Nanobody mutations against a Vibrionaceae pilin

A tryptophan on one of the pilin's strands lay at the heart of this site, its large ring contacted from all three CDR loops of the starting nanobody. Around it were aliphatic side chains, glutamines and charges of both signs.

Target pilin: MNEWKKGLVLFSAMLSPLAMADWQVDVNFEIDRAGKHQRAQSSVSLIPGEETILFENSQQHGVLIGKAELLEVTADEVKISLLIQEQCSDGKWRTIMSPVVQAGLNAPTSIECANTQRDELASLKVEITSV

Starting nanobody: QVQLQESGGGLVQAGGSLRLSCAASGRTSSIDVMGWFRQAPGKEREFVAAVLWGSGSTYNADSVKGRFTISRDNAKNTVSLQMNSLKPEDTAVYYCAAVVLRRGSDSDYDYWGQGTQVTVSS

Backbone model:
Amino acid sequence: MNEWKKGLVLFSAMLSPLAMADWQVDVNFEIDRAGKHQRAQSSVSLIPGEETILFENSQQHGVLIGKAELLEVTADEVKISLLIQEQCSDGKWRTIMSPVVQAGLNAPTSIECANTQRDELASLKVEITSV
Amino acid sequence: QVQLQESGGGLVQAGGSLRLSCAASGRTSSIDVMGWFRQAPGKEREFVAAVLWGSGSTYNADSVKGRFTISRDNAKNTVSLQMNSLKPEDTAVYYCAAVVLRRGSDSDYDYWGQGTQVTVSS
Repeated sequence: MNEWKKGLVLFSAMLSPLAMADWQVDVNFEIDRAGKHQRAQSSVSLIPGEETILFENSQQHGVLIGKAELLEVTADEVKISLLIQEQCSDGKWRTIMSPVVQAGLNAPTSIECANTQRDELASLKVEITSV
Repeated sequence: QVQLQESGGGLVQAGGSLRLSCAASGRTSSIDVMGWFRQAPGKEREFVAAVLWGSGSTYNADSVKGRFTISRDNAKNTVSLQMNSLKPEDTAVYYCAAVVLRRGSDSDYDYWGQGTQVTVSS
């Protein structure tokens, strides 16, 4: 293992430090209420400190918008702010979920949120990877 | 602070068409959604159509689906509502609205125009 790793160090130096990590977020959102099931999926690149649209409106599932922002990035972990909102029939927007998640890279995280007044169970699965 | 100004309202015969326009000015870069609402005399204000500013996806109320088309022009910060096959029931003041979607609370539309009258006569 150790002897040929010196050649690996040379290879890393050749690639130049300009290769900043790109963060890719994979999101799987599901919501079940009163017999209606809605789903949204997305895979997008994130830039730390910038709010990014994850998904917008599905014809089959009504009007949903999801947003994310990387708040903090360390060597092994990220802190990500997520916002999932829907447009109601009166045209107003309601927040379904707005979690702040601290997660390891390449480690799926799941969040569930119940709203008993609306007979509603929402599930959000998130995985952040670096490139 | 965002200002919205509607134009294009007027009187039209049933079955006719009108095109409304809404110009947005001020700090418009954070707007997430723009849309149209209407209010007939003695009735509650109702949603008509919206466009998501990022994707350009559009959504219409059932009462106007197939007859009205919302569109945007990001370069001019304008939203239009093409209204075809107008009915007397479409008579109302039409309002342009915009919202910045925010975490932590449910959102009403933040910004509203003064409204433009549409009257459909039989």

Residues are numbered sequentially along each chain, rather than by an antibody scheme. All structures and binding effects described here were predicted by computation, and none was measured. Each mutant was built on the best design so far and compared with it.

Mutant 1. V99A with R102A, both in CDR3, ranked lower. Binder V99 had grazed the tryptophan, target W93, while R102 had a backbone hydrogen bond to target Q85. The mutant could not be docked with confidence. Alanine could make the same backbone bond, so the contacts leave the loss largely unexplained.

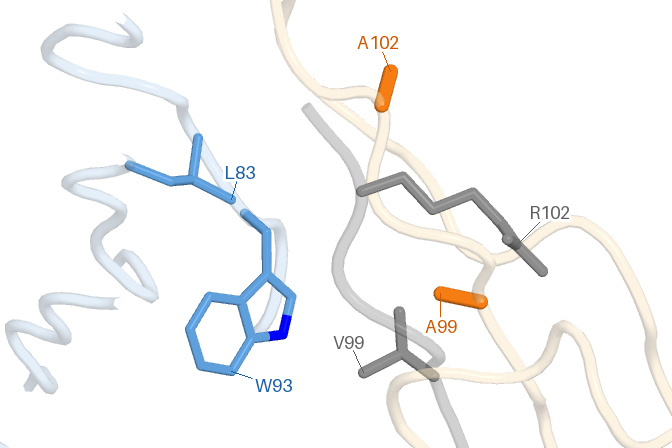
V99A and R102A near target L83 and W93, with old side chains gray, new ones orange and target residues blue. These views use one predicted model apiece and draw its polar contacts as dashes; the description keeps to bonds found in a majority of the models.

Mutant 2. R103L with S107H, also in CDR3, sharply lowered predicted affinity. R103 had hydrogen-bonded to target S81 and the backbones of L82 and S98, which a leucine side chain cannot do. S107 had paired backbone to backbone with target W93. No reliable pose emerged, and either mutation could be responsible.

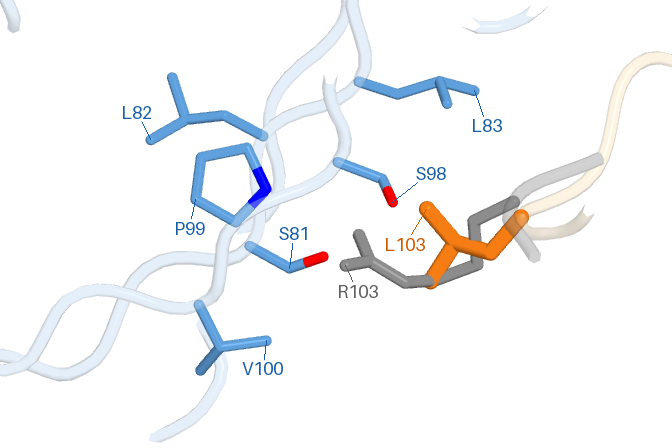
R103L beside target S81, L82, L83 and S98.

Mutant 3. L52R in CDR2 was strongly disfavored by the calculation. The leucine had rested against target E56 and W93, whereas the arginine mutant found no convincing placement. Despite the nearby glutamate, a long, charged side chain apparently suited this spot poorly.

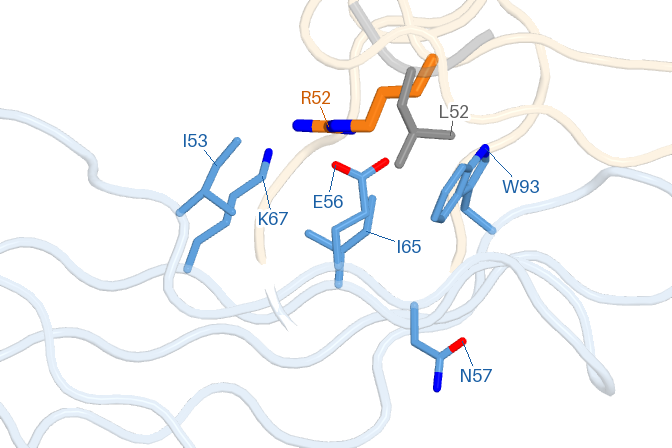
L52R near target E56, K67 and W93.

Mutant 4. With G54D in CDR2 and D106R in CDR3, the modelled interaction got weaker. G54 had brushed target E56, and D106 had lain against target R94 and hydrogen-bonded to the T95 backbone. Both mutations could bring like charges together, but the pose was too uncertain to confirm this.

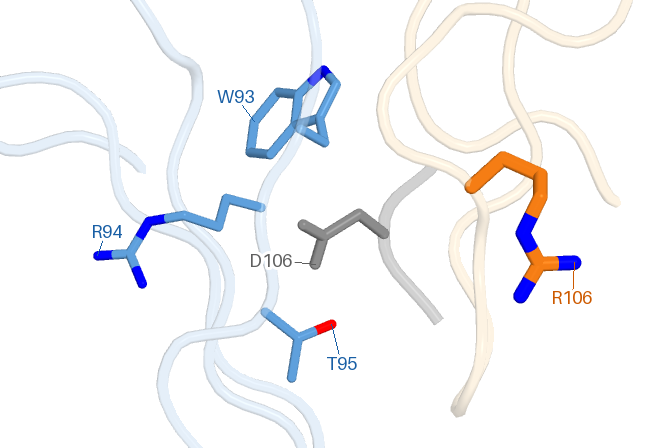
D106R near target W93, R94 and T95, with the mutant laid onto the earlier design's pose.

Mutant 5. V100R with L101I, in CDR3, raised predicted affinity. Binder V100 had made no steady contact, but arginine formed a salt bridge with target E51, despite also approaching the positive K67. I101 kept leucine's packing against target I65, Q85 and W93 and its backbone hydrogen bond to K67. Binder S105 and S107 gained hydrogen bonds to Q85, while Y109 lost one to target G91. The bridge may have helped, though neither mutation was tested alone. Both were carried forward.

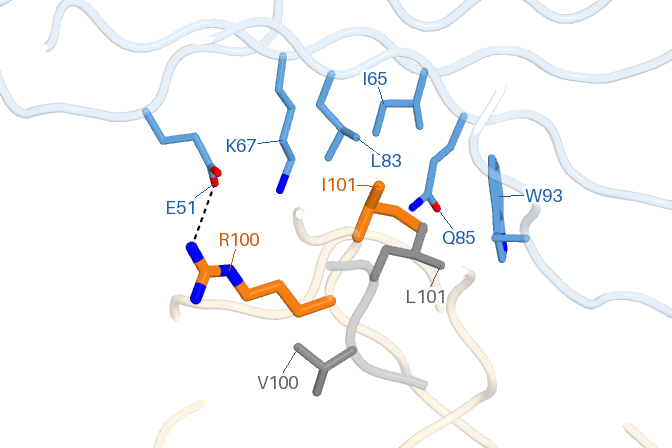
V100R and L101I among target E51, I65, K67, Q85 and W93.

Mutant 6. R100L with R103T ranked far lower and had no trustworthy pose. Leucine could not replace the salt bridge to target E51, and threonine was probably too short for R103's hydrogen bonds to target S81, L82 and S98. Their separate costs are unknown.

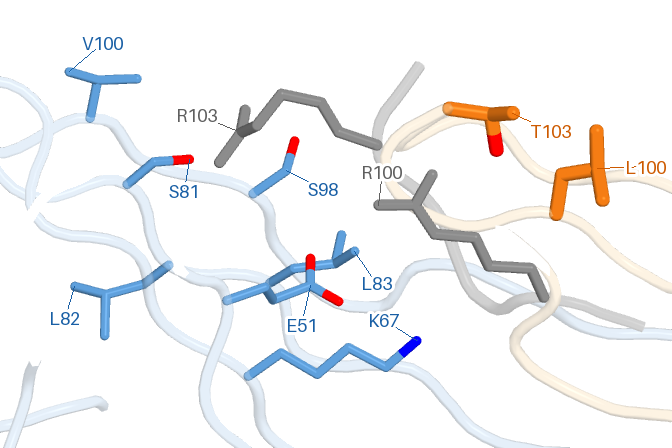
R100L and R103T near target E51, S81, L82 and S98.

Mutant 7. For S29L with D32E, in CDR1, predicted affinity fell. Neither residue at 29 held a steady contact. E32 preserved aspartate's salt bridge to target K67 but came close to the negative target E51, and binder I101 lost its packing on I65 and its bond to K67. The longer acid may have unsettled this corner, although S29L cannot be excluded.

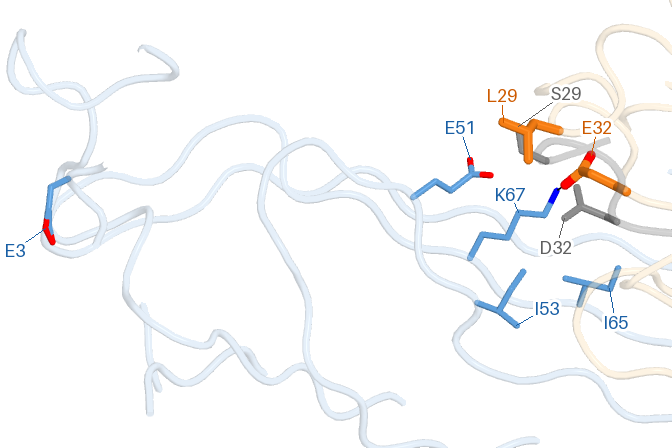
S29L and D32E with target E51, I65 and K67.

Mutant 8. D106Y strengthened the modelled interaction and was kept. The aspartate's contacts with target R94 and T95 gave way to tyrosine packing against target K92. Binder I101 added packing on K67 and L83, and G104 gained a backbone hydrogen bond to T95, while S105 lost its bond to Q85. The benefit may have come from this resettling of CDR3.

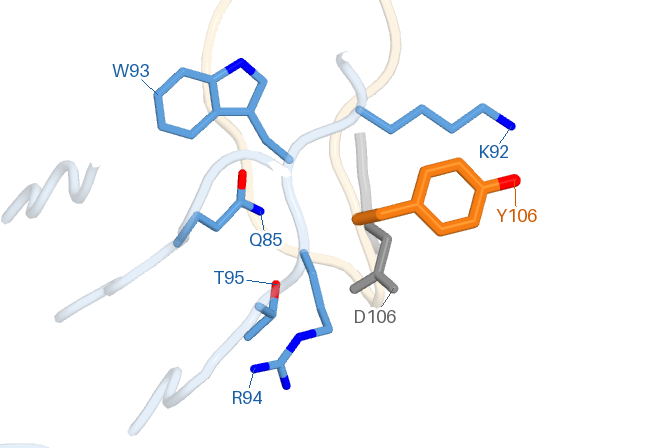
D106Y beside target K92, R94 and T95.

Mutant 9. L52W ranked lower. Tryptophan retained leucine's contacts with target E56, V63 and W93 and reached N57 and I65 as well, but binder I101 lost touch with target L83. Together with L52R, this suggests limited room at 52, where wider contact did not mean a better fit.

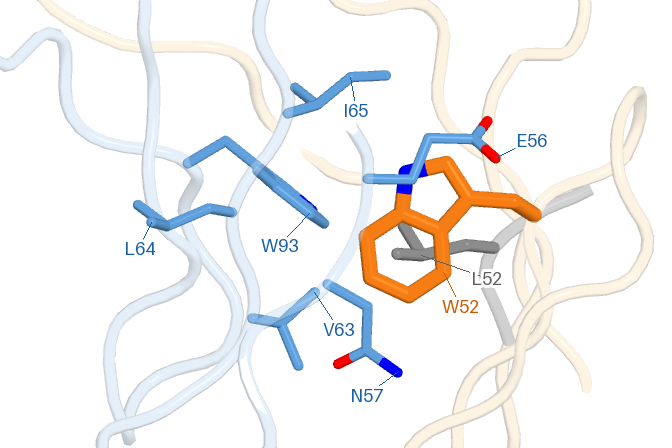
L52W among target E56, N57, V63, I65 and W93.

Mutant 10. Y109R in CDR3 made the modelled interaction much weaker. The tyrosine had only skimmed target Q87, G91 and W93, yet the mutant lacked a dependable pose. Such light contacts do not explain so large a drop.

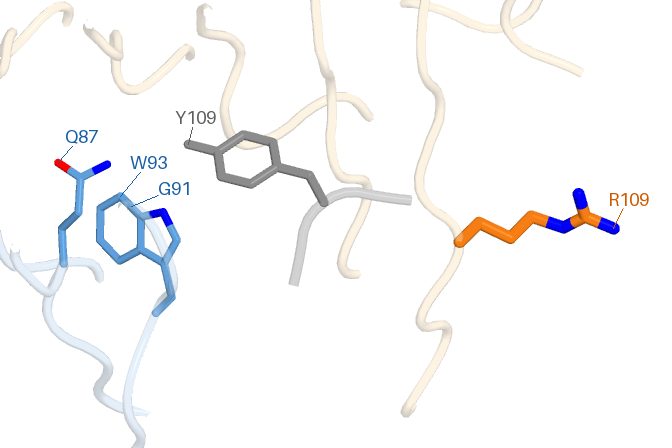
Y109R near target Q87, G91 and W93, with the mutant overlaid on the earlier design's pose.

Mutant 11. Y109N also ranked far lower, again with an uncertain pose. Since both a long, charged residue and a short, neutral one fared badly beside target Q87, G91 and W93, the tyrosine ring may support the shape of the interface or of CDR3 itself.

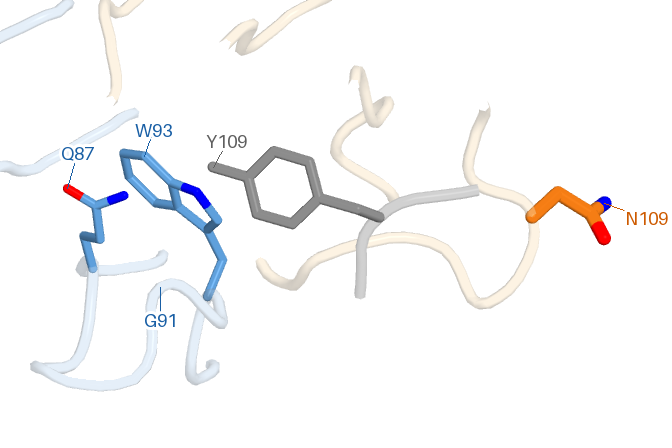
Y109N near target Q87, G91 and W93, with the mutant overlaid on the earlier design's pose.

Mutant 12. Y59Q in CDR2 with R100E in CDR3 left predicted affinity about the same. Q59 maintained tyrosine's contact with target V63 and added Q87, while E100 gave up the salt bridge to target E51 and made no steady contact. Opposing effects could have cancelled. The pair was not kept.

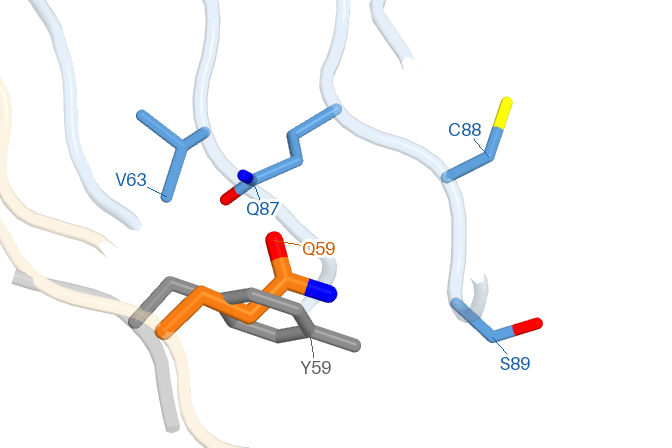
Y59Q near target V63 and Q87.

Mutant 13. Y59Q alone was favored by the calculation and joined the best design so far. The flexible, polar glutamine again spanned target V63 and Q87. Binder Y109 regained its hydrogen bond to the G91 backbone, while S105 lost one to target T95. Comparison with the previous mutant implies that R100E had erased this gain, probably by removing the bridge to E51.

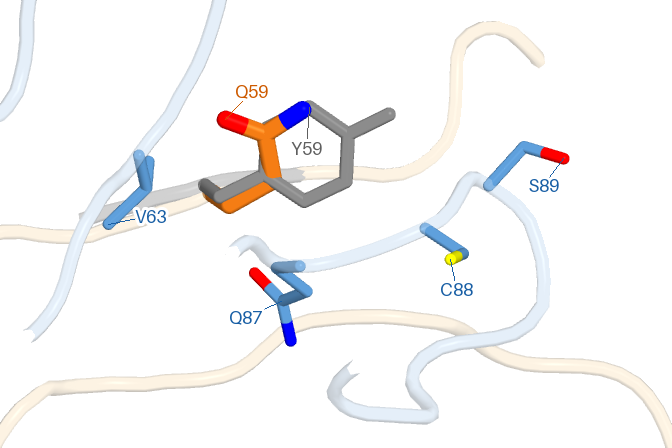
Y59Q with target V63, Q87, C88 and S89.

Mutant 14. After D32T, predicted affinity fell steeply. Threonine packed against target I65 but could not form aspartate's salt bridge with K67, and binder Q59 lost contact with target Q87. A small nonpolar contact seemed a poor exchange for the charge pair.

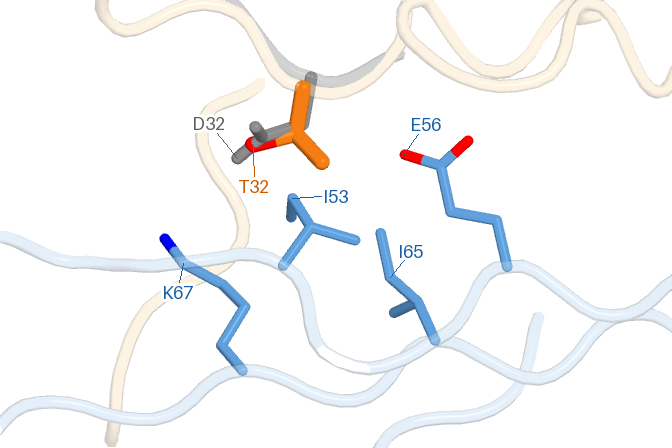
D32T near target I65 and K67.

Mutant 15. A50Q in CDR2 with Y106I was heavily disfavored, and its placement was unreliable. A50 had lightly touched target Q87, and Y106 had by now settled against target R94. Glutamine may have crowded the interface, or branched isoleucine may have strained the loop.

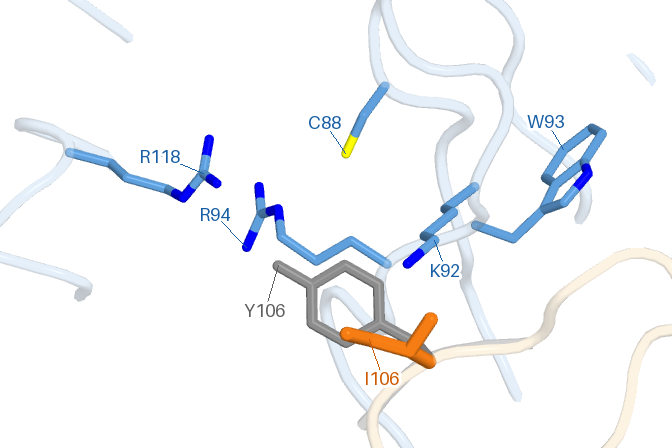
Y106I near target K92, W93 and R94.

Mutant 16. Y106E ranked about level with the best design so far, and tyrosine stayed. Glutamate traded the packing on target R94 for glancing contacts with Q85 and the stretch from K92 to T95. A ring was therefore not essential, and an acid was tolerated near these basic residues. The contacts do not reveal why glutamate matched tyrosine when aspartate had not.

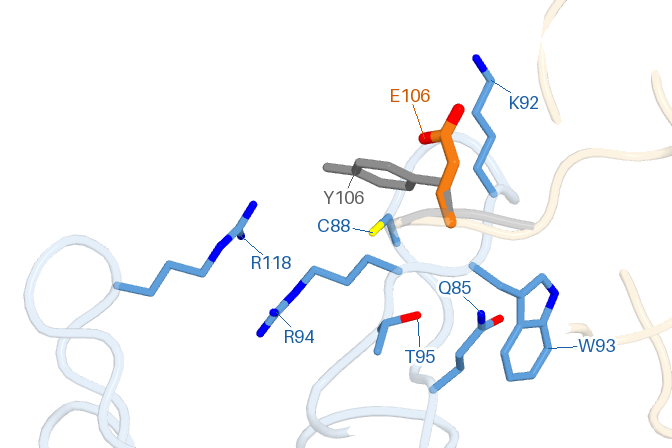
Y106E near target Q85, K92, R94 and T95.

Mutant 17. I101F greatly weakened the modelled interaction. Phenylalanine still touched target I65, K67 and W93 but lost the packing on Q85 and the backbone hydrogen bond to K67. Binder V99 gained packing on W93, while D108 lost its salt bridge with target K92. The ring was probably too bulky for a space that had accepted leucine and isoleucine.

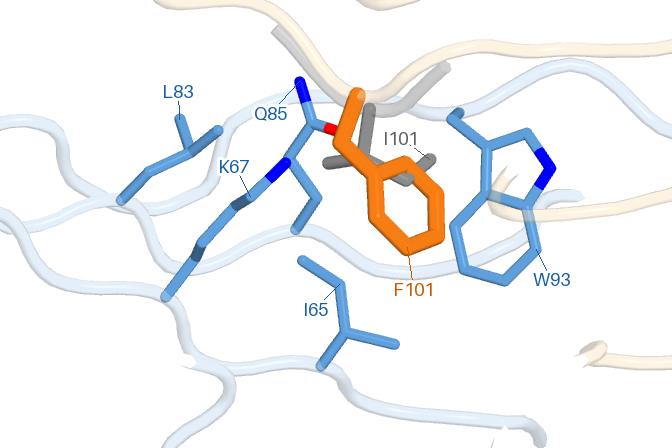
I101F among target I65, K67, Q85 and W93.

The best design overall was mutant 13, carrying Y59Q, V100R, L101I and D106Y. It ranked far above the starting nanobody, with a confidently predicted interface.

Final nanobody: QVQLQESGGGLVQAGGSLRLSCAASGRTSSIDVMGWFRQAPGKEREFVAAVLWGSGSTQNADSVKGRFTISRDNAKNTVSLQMNSLKPEDTAVYYCAAVRIRRGSYSDYDYWGQGTQVTVSS

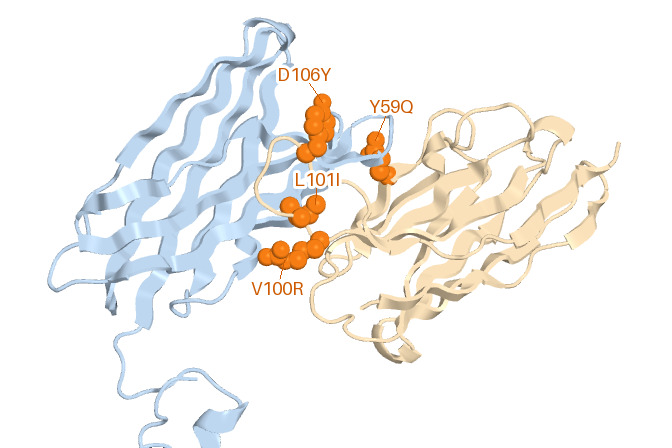
The final complex, with the target pale blue, the binder pale orange and side chains that differ from the start as orange spheres.

Against this pilin, the predictions favor moderately sized aliphatic side chains around target W93, supplied by binder V33, L52 and I101. They also favor matched charges: binder D32 with target K67, R100 with E51, and D108 with K92, although D108 was never mutated. CDR3 hydrogen-bonded along the target's strand at W93 and T95, while R103, changed only in paired mutations, reached S81, L82 and S98. Near target Q87, the preferred binder residues were glutamine at 59 and tyrosine at 109, and position 106 accepted tyrosine or glutamate. The calculations argue against bulky rings at 52 or 101, arginine at 52, and giving up either the acid at 32 or the tyrosine at 109.